The target was pyridoxamine 5'-phosphate oxidase from Nocardioides, or possibly one domain of it, with the sequence: MSIPVDVADLPAAVAGFEQAFLLTTPRNGERAGRVKAVSVAPVVEGGRVRLPGPGRGTVLNVQDNPEATLLFAPTDPAAHSLLVDGRAEVDGDDVVLVATSAVLHRSHA

The starting design was a 74-residue minibinder with the sequence: SREERILRAFLKEINAFMAEVRGKHPMVYHMLKVMRRKIRKALRTGKGLRKIVEEARAVLAFLRRLWERHKAAQ

This is the structural model for those sequences.
Amino acid sequence: MSIPVDVADLPAAVAGFEQAFLLTTPRNGERAGRVKAVSVAPVVEGGRVRLPGPGRGTVLNVQDNPEATLLFAPTDPAAHSLLVDGRAEVDGDDVVLVATSAVLHRSHA
Amino acid sequence: SREERILRAFLKEINAFMAEVRGKHPMVYHMLKVMRRKIRKALRTGKGLRKIVEEARAVLAFLRRLWERHKAAQ
């Protein structure tokens, strides 16, 4: 089940989570189509989310393919996740995700 | 402290809200549980109290909007 979350509500929505992963996927090269997931400490700035120092592999993926997803994972696997889709930009060592949509999703048992 | 008093009031509100939505809106219920855990941790440690007050205020407002939208659709 997916429930849409307005991008304007991201600061409140993300406050309910303690763990986040940035998911990036290159379009080109030997790893084309292969998702890279890295643990991140997001800083929400309105509809933009700063992801400090996610690593060189992630930066390279973003430069190749700016479409990215930020996953906020619950501590209880039966609880809801928050998925934030957007376009990523590189800012020095950081990645900034400009959010375009967000959903709360639950894996039903 | 003043922040601790506010957070204890939020705990009472959260418990009442959880009872109101139990069995009716699992997402709001679970997010309330997460916020409750964060508040309890802040009260236990005494750390980040002002930040948690502001977070709890924003989270409760957001969850109230989700709950009202759910009720309007019934």

The site centred on a target helix bearing Asp9, Pro11, Ala12, Ala13, Ala15 and Gly16, a surface made largely of small side chains. Around it lay the target's strand residues Ile3, Pro4, Leu104 and Arg106 and its loop residues Val5, Asp6, Phe17, Glu18, Ala79 and His80. The binder faced this site with its second and third helices. All structures and binding effects described here were computed, and none was measured. Each mutant was made from the working design, the best found up to that point, and was compared with it.

## Mutant 1: Met27Leu and Phe62Lys

The first mutant combined Met27Leu, in the binder's second helix, with Phe62Lys, in its third. Met27 had rested against the target's Ile3, His80 and Leu104, while Phe62 had covered the target's Val5, Asp9, Ala12 and Ala13. The pair ranked far worse, and the starting design was retained. No reliable model of the complex emerged. Putting a charge in place of a ring on a mostly nonpolar patch was a plausible cause, but the branched leucine might also have fitted poorly, and the two effects could not be separated.

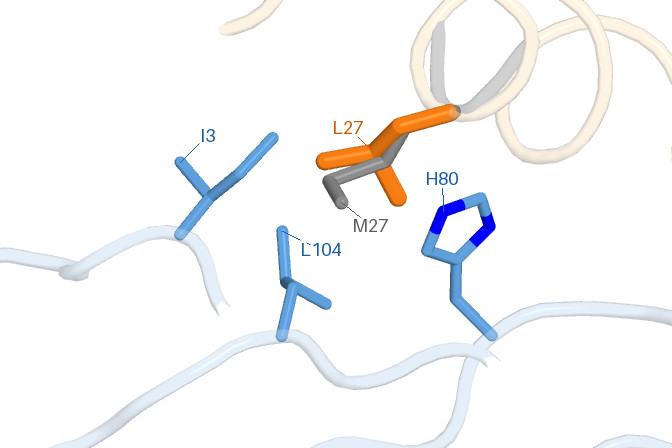
Met27Leu, laid onto the earlier design's position beside target Ile3, His80 and Leu104, with the old side chain in gray, the new one in orange and target residues in blue. Here and below, any dashes link polar atoms that lie close in one sampled model; some don't hold up in repeat predictions, and the text doesn't count them.

## Mutant 2: Ala58Leu and Phe62Trp

Ala58Leu and Phe62Trp enlarged two side chains a turn apart on the third helix. Ala58 had only grazed the target's Ala12, one of the residues beneath Phe62. Predicted affinity increased, and this mutant became the working design. Leu58 now lay against Ala12, and Trp62 kept the phenylalanine's contacts while also reaching the target's Leu104. Small target residues leave room for bulky partners, so the gain probably came from burying more nonpolar surface, although neither change could be credited alone.

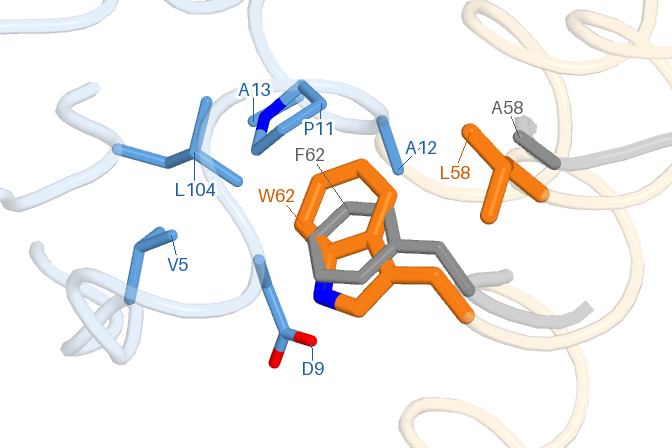
Phe62Trp and Ala58Leu with target Val5, Asp9, Pro11, Ala12, Ala13 and Leu104.

## Mutant 3: Met27Glu

Met27Glu put an acid in place of the methionine that met the target's Ile3, His80 and Leu104. The change was predicted to be harmful and was dropped. Glu27 still touched Ile3 and His80, and even formed a hydrogen bond to the histidine, but it lost Leu104. The new bond apparently did not repay the lost nonpolar contact and the cost of drawing a carboxylate away from water.

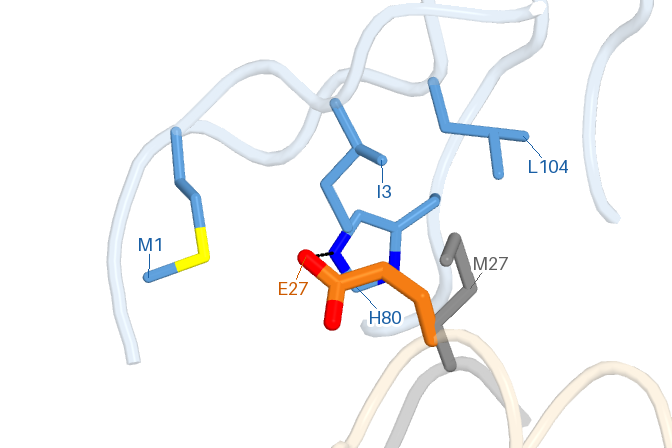
Met27Glu with target Met1, Ile3, His80 and Leu104.

## Mutant 4: Met31His

Met31His altered the middle of the second helix. Met31 had touched the target's Leu104 in the starting design, but in the working design it merely brushed the target's Ala13, Gly16 and Phe17. This mutant ranked better and became the new working design. His31 sat firmly against Gly16 and Phe17. Glycine leaves the backbone exposed, and a flat, rigid ring may have covered that surface more closely than a flexible methionine.

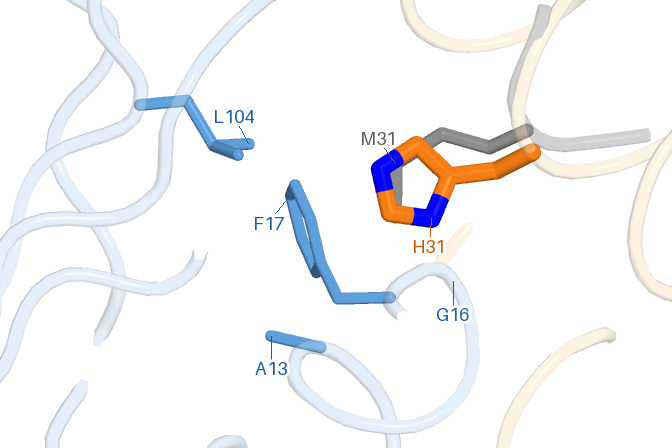
Met31His with target Ala13, Gly16, Phe17 and Leu104.

## Mutant 5: Glu55Asp

Glu55, on the third helix, leaned on the target's Ala15, and Glu55Asp shortened it by one methylene while keeping its charge. Predicted affinity was far lower, so the glutamate stayed. Asp55 still touched Ala15, and the binder's Leu58, whose contact varied between models, settled against the target's Ala12. These contacts did not explain so large a loss. Aspartate is less favorable in helices and holds its charge nearer the backbone, either of which might have contributed.

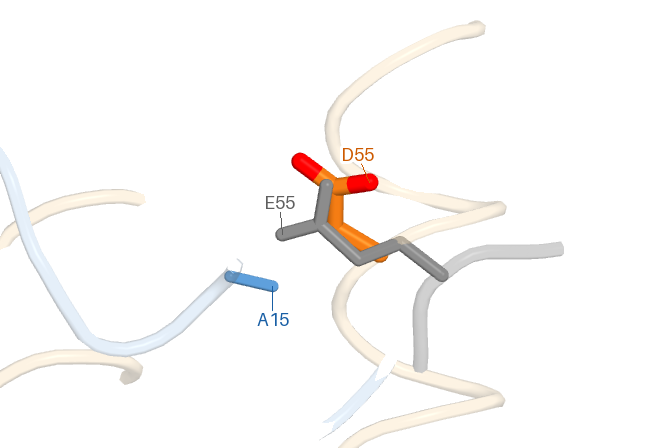
Glu55Asp with target Ala15.

## Mutant 6: Lys38Glu

Lys38Glu reversed the charge of a second-helix residue that formed a hydrogen bond to the backbone of the target's Ala15. The change was predicted to destabilize the complex severely and was discarded. The binder could no longer be placed on the target with confidence. Lysine can donate a hydrogen bond to a carbonyl at the end of a helix, whereas a charged glutamate cannot, and the acid may also have been repelled by the target's nearby Glu18.

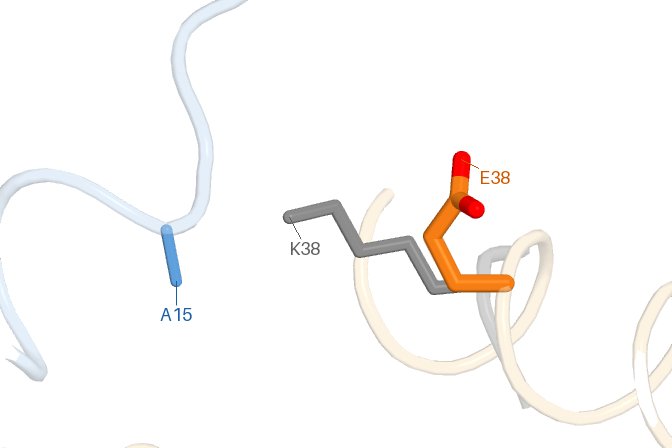
Lys38Glu with target Ala15.

## Mutant 7: Val34His

Val34His introduced a ring one turn along from His31, where the valine had sat against the target's Gly16. The mutant ranked worse, and Val34 was kept. His34 touched the same glycine and gained no other partner. The contacts gave no clear reason for the loss, though a compact nonpolar group may have fitted this spot better than a larger, more polar one.

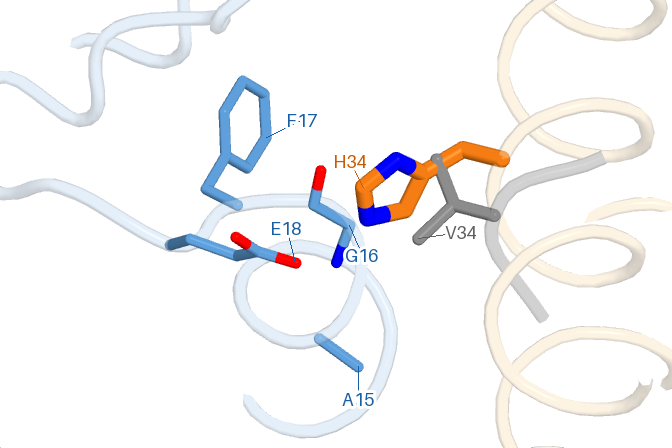
Val34His with target Ala15, Gly16, Phe17 and Glu18.

## Mutant 8: Arg37Leu

In the working design, Arg37 of the second helix formed a salt bridge with the target's Glu18. Arg37Leu removed its charge. The change was predicted to be harmless, but it offered no gain and was not carried forward. Leu37 had no lasting contact with the target. The bridge therefore seemed to contribute little, as is common for exposed ion pairs that compete with water.

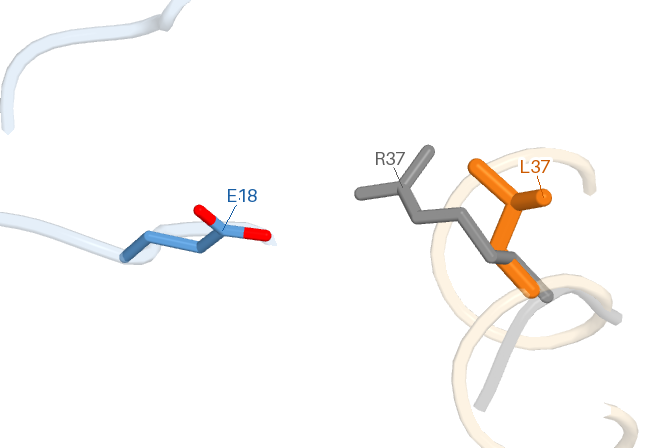
Arg37Leu with target Glu18.

## Mutant 9: Val59Leu

Val59Leu lengthened a third-helix side chain that lay against the target's Ala12. Predicted affinity was essentially unchanged, and the working design kept its valine. Leu59 met the target's Ala15 and Gly16 instead. Elsewhere, the binder's Val34 and Lys38 gained contact with the target's Glu18, and its Met35 with Ala15, while Trp62 lost the target's Leu104. The interface appeared to have shifted, with gains and losses roughly cancelling.

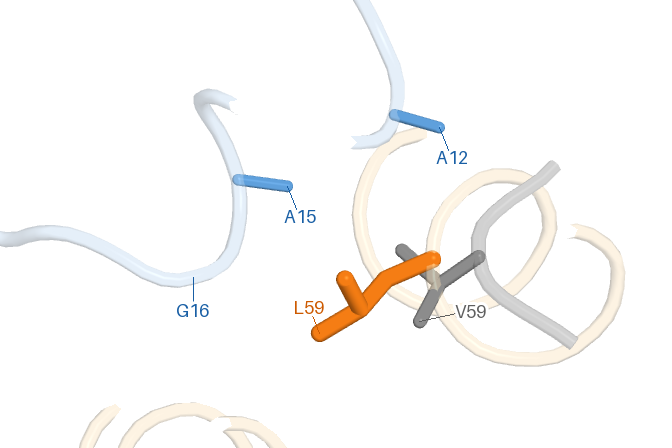
Val59Leu with target Ala12, Ala15 and Gly16.

## Mutant 10: Leu58Val

Leu58Val shortened a binder residue that, in the working design, only skimmed the target's Pro11 and Ala12. Predicted affinity decreased, and the leucine was retained. Val58 made a firmer contact with Ala12, so the contacts alone did not account for the result. Valine branches close to the backbone and suits a helix less well than leucine, which may have mattered more.

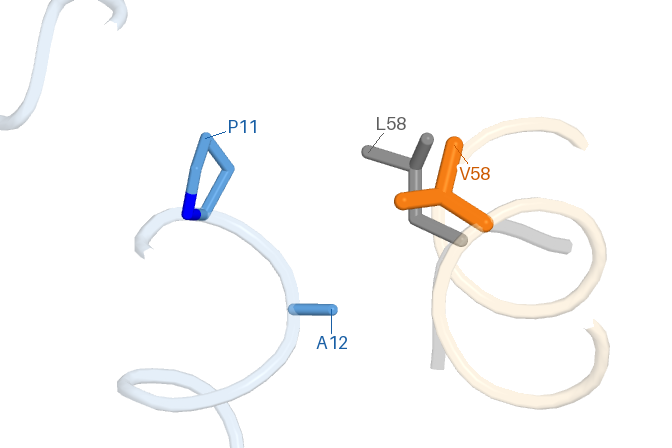
Leu58Val with target Pro11 and Ala12.

## Mutant 11: His31Asn

His31Asn exchanged the ring lying on the target's Gly16 and Phe17 for a small amide. The mutant ranked far worse and was set aside. Asn31 made no persistent contact with the target, and the salt bridge from the binder's Arg37 to the target's Glu18 also disappeared. Taken with the earlier methionine, this suggested that histidine was favored for its size and flat shape, and that polarity alone was insufficient.

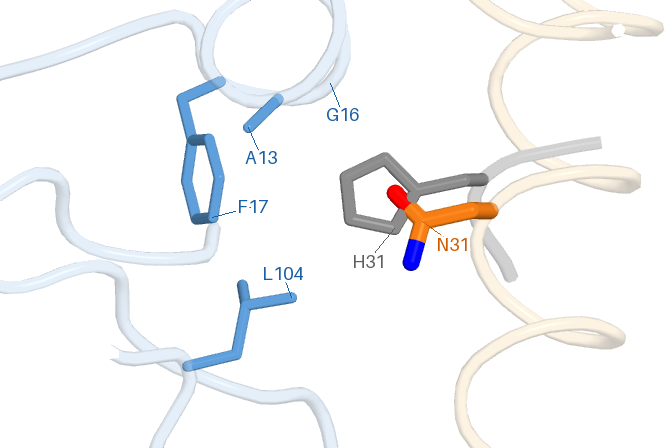
His31Asn with target Ala13, Gly16, Phe17 and Leu104.

## Mutant 12: Trp62Asn

Trp62Asn placed the same amide on the third helix, where the tryptophan spanned the target's Asp9, Ala12, Ala13 and Leu104. This was predicted to be very harmful, and Trp62 remained. The calculation found no dependable arrangement of the two proteins. Asparagine was probably too small and polar to cover the patch. Because this change was made alone, it supported a central role for the aromatic ring more directly than the first mutant had.

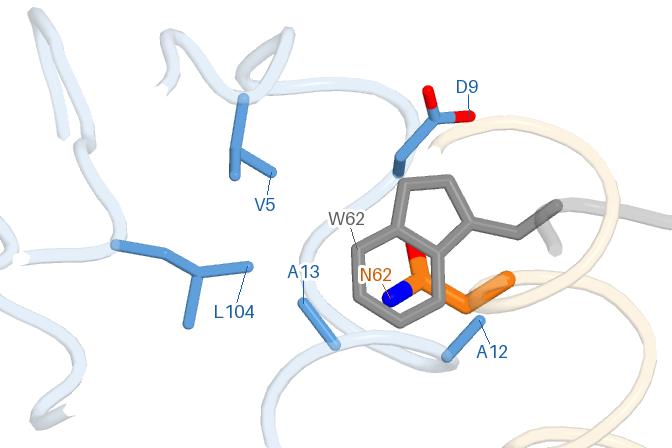
Trp62Asn with target Val5, Asp9, Ala12, Ala13 and Leu104.

## Mutant 13: Met27Lys

Met27Lys put a positive charge on the binder residue that now rested on the target's His80 and Leu104. Predicted affinity fell sharply, and the change was rejected. No trustworthy complex was obtained. Lysine resembles methionine in being long and unbranched, which pointed to its charged tip as the difficulty. With glutamate also disfavored, this pocket seemed to prefer an uncharged, nonpolar occupant.

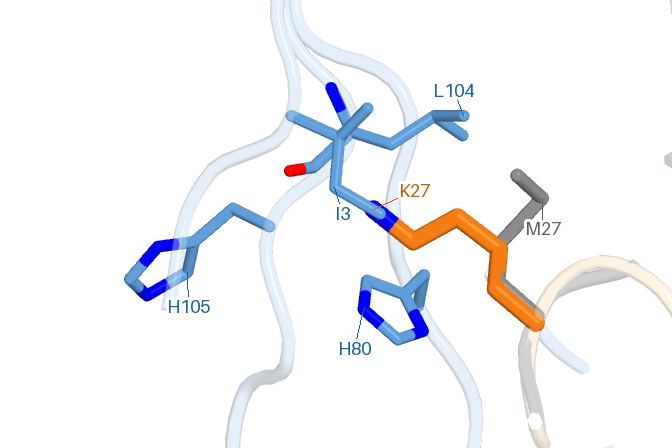
Met27Lys, laid onto the earlier design's position, with target Ile3, His80, Leu104 and His105.

## Mutant 14: Pro26Asp

Pro26Asp changed the neighboring residue, near the start of the second helix, where the proline had no consistent contact with the target. It was predicted to stabilize the complex and was taken into the working design. Asp26 formed a salt bridge with the target's Arg106. The acid probably helped because it found an opposite charge at the rim without displacing a nonpolar contact, unlike the glutamate at position 27. Aspartate also tends to suit the first turn of a helix.

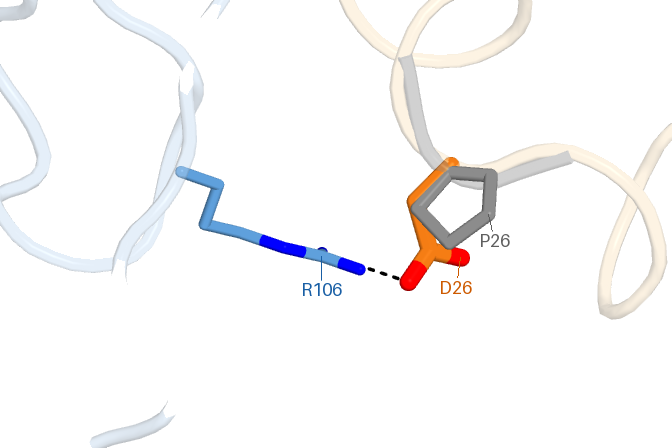
Pro26Asp with target Arg106.

## Mutant 15: Leu66Met

Leu66 lay one turn beyond Trp62 and did not regularly reach the target. Leu66Met gave it a longer, unbranched side chain. Predicted affinity was higher, and the mutant became the working design. Met66 lightly touched the target's Ile3 and Pro4. Its reach may have extended the nonpolar interface toward that strand, though so faint a contact made the explanation tentative.

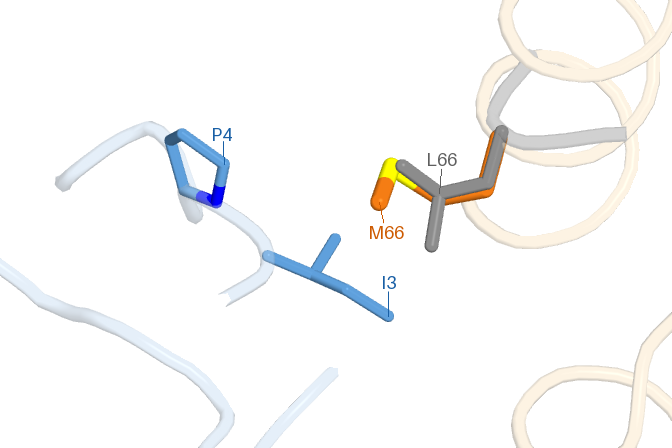
Leu66Met with target Ile3 and Pro4.

## Mutant 16: Glu55Asp

Glu55Asp was now tested in the design carrying Asp26 and Met66, in which Glu55 still lay against the target's Ala15. It again ranked far worse and was dropped. This time Asp55 lost steady contact with the target, while the binder's Leu58 once more closed onto the target's Ala12. The loss in both backgrounds suggested that the length or helix preference of glutamate mattered, since the negative charge alone did not suffice.

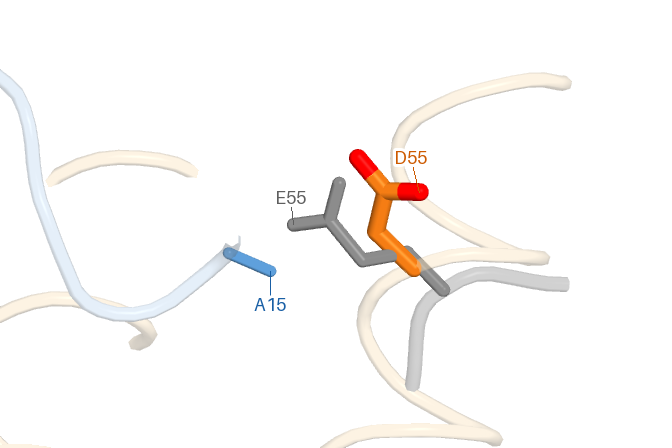
Glu55Asp in the updated design, with target Ala15.

## Mutant 17: Glu55Arg and Arg65Glu

Glu55Arg and Arg65Glu reversed two charges on the third helix. Glu55 had touched the target's Ala15, and Arg65 had formed a salt bridge with the target's Asp9. Together they were predicted to destabilize the complex strongly, and neither was kept. Arg55 scarcely reached Ala15, and Glu65 held no stable target contact. Replacing an attraction to Asp9 with a likely repulsion could have caused the loss, but position 55 had already proved sensitive, so the shares remained unknown.

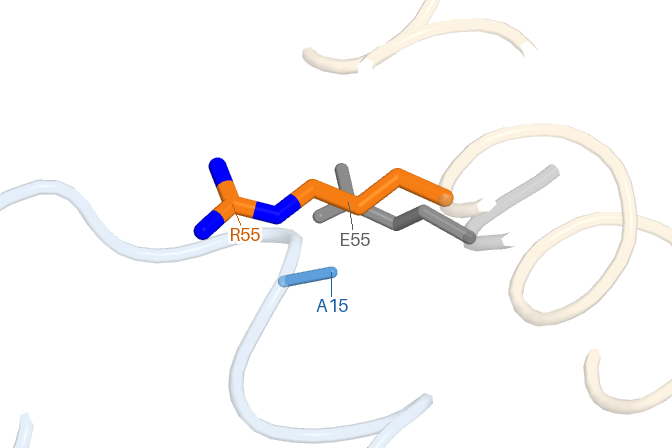
Glu55Arg with target Ala15.

## Mutant 18: Glu54Lys and Leu58Met

Glu54Lys and Leu58Met were made together on the third helix. Glu54 had no regular partner on the target, and Leu58 just brushed the target's Pro11 and Ala12. The mutant ranked about the same, and the working design stood. Lys54 stayed clear of the target, while Met58 lay more fully on Pro11 and Ala12. Methionine thus appeared to be an acceptable substitute for leucine, unless the two changes had offset each other.

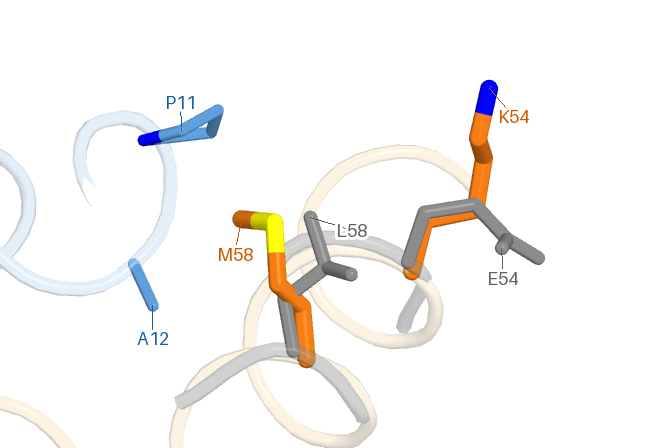
Leu58Met and Glu54Lys with target Pro11 and Ala12.

## The final design and the preferences of the target

The best design overall was mutant 15, which carried Pro26Asp, Met31His, Ala58Leu, Phe62Trp and Leu66Met and had the sequence: SREERILRAFLKEINAFMAEVRGKHDMVYHHLKVMRRKIRKALRTGKGLRKIVEEARLVLAWLRRMWERHKAAQ

It ranked far better than the starting design, and its interface was predicted with confidence. In this model His31 lay on the target's Phe17, and the binder's Arg69 formed a hydrogen bond to the backbone of the target's Pro4. Leu58 and Met66 were not among the firm contacts.

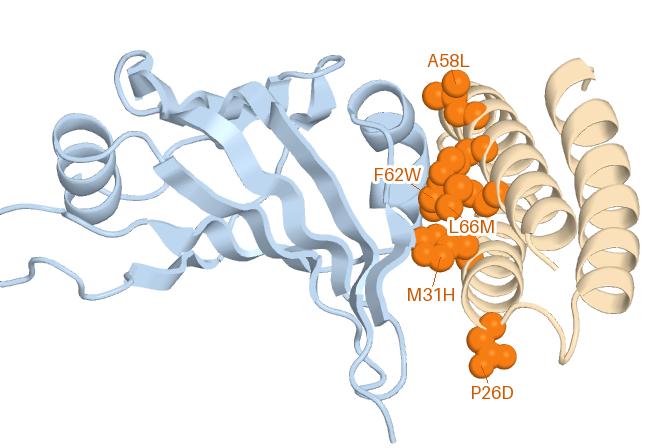
The whole final complex, with the target in pale blue, the binder in pale orange and the side chains that differ from the start as orange spheres.

The predictions favored a binder that covered the target's small helical residues with closely fitting side chains. At binder position 62 this meant a large aromatic group over target Ala12 and Ala13, extending to Leu104. Position 31 favored a histidine ring beside target Gly16 and Phe17, position 34 a compact valine on Gly16, and position 27 a methionine among target Ile3, His80 and Leu104. Leucine or possibly methionine suited position 58, methionine suited position 66, and position 59 accepted valine or leucine.

Around this core, the predictions favored Lys38 as a donor to the backbone of target Ala15, a full-length glutamate at position 55 against the same residue, and Asp26 opposite target Arg106. Arg65 seemed worth keeping opposite target Asp9, although it was never changed alone, whereas the bridge from Arg37 appeared dispensable. The binder features predicted to be harmful were a charge of either sign at position 27, a small polar residue at 31 or 62, histidine at 34, an acid at 38, aspartate at 55 and valine at 58.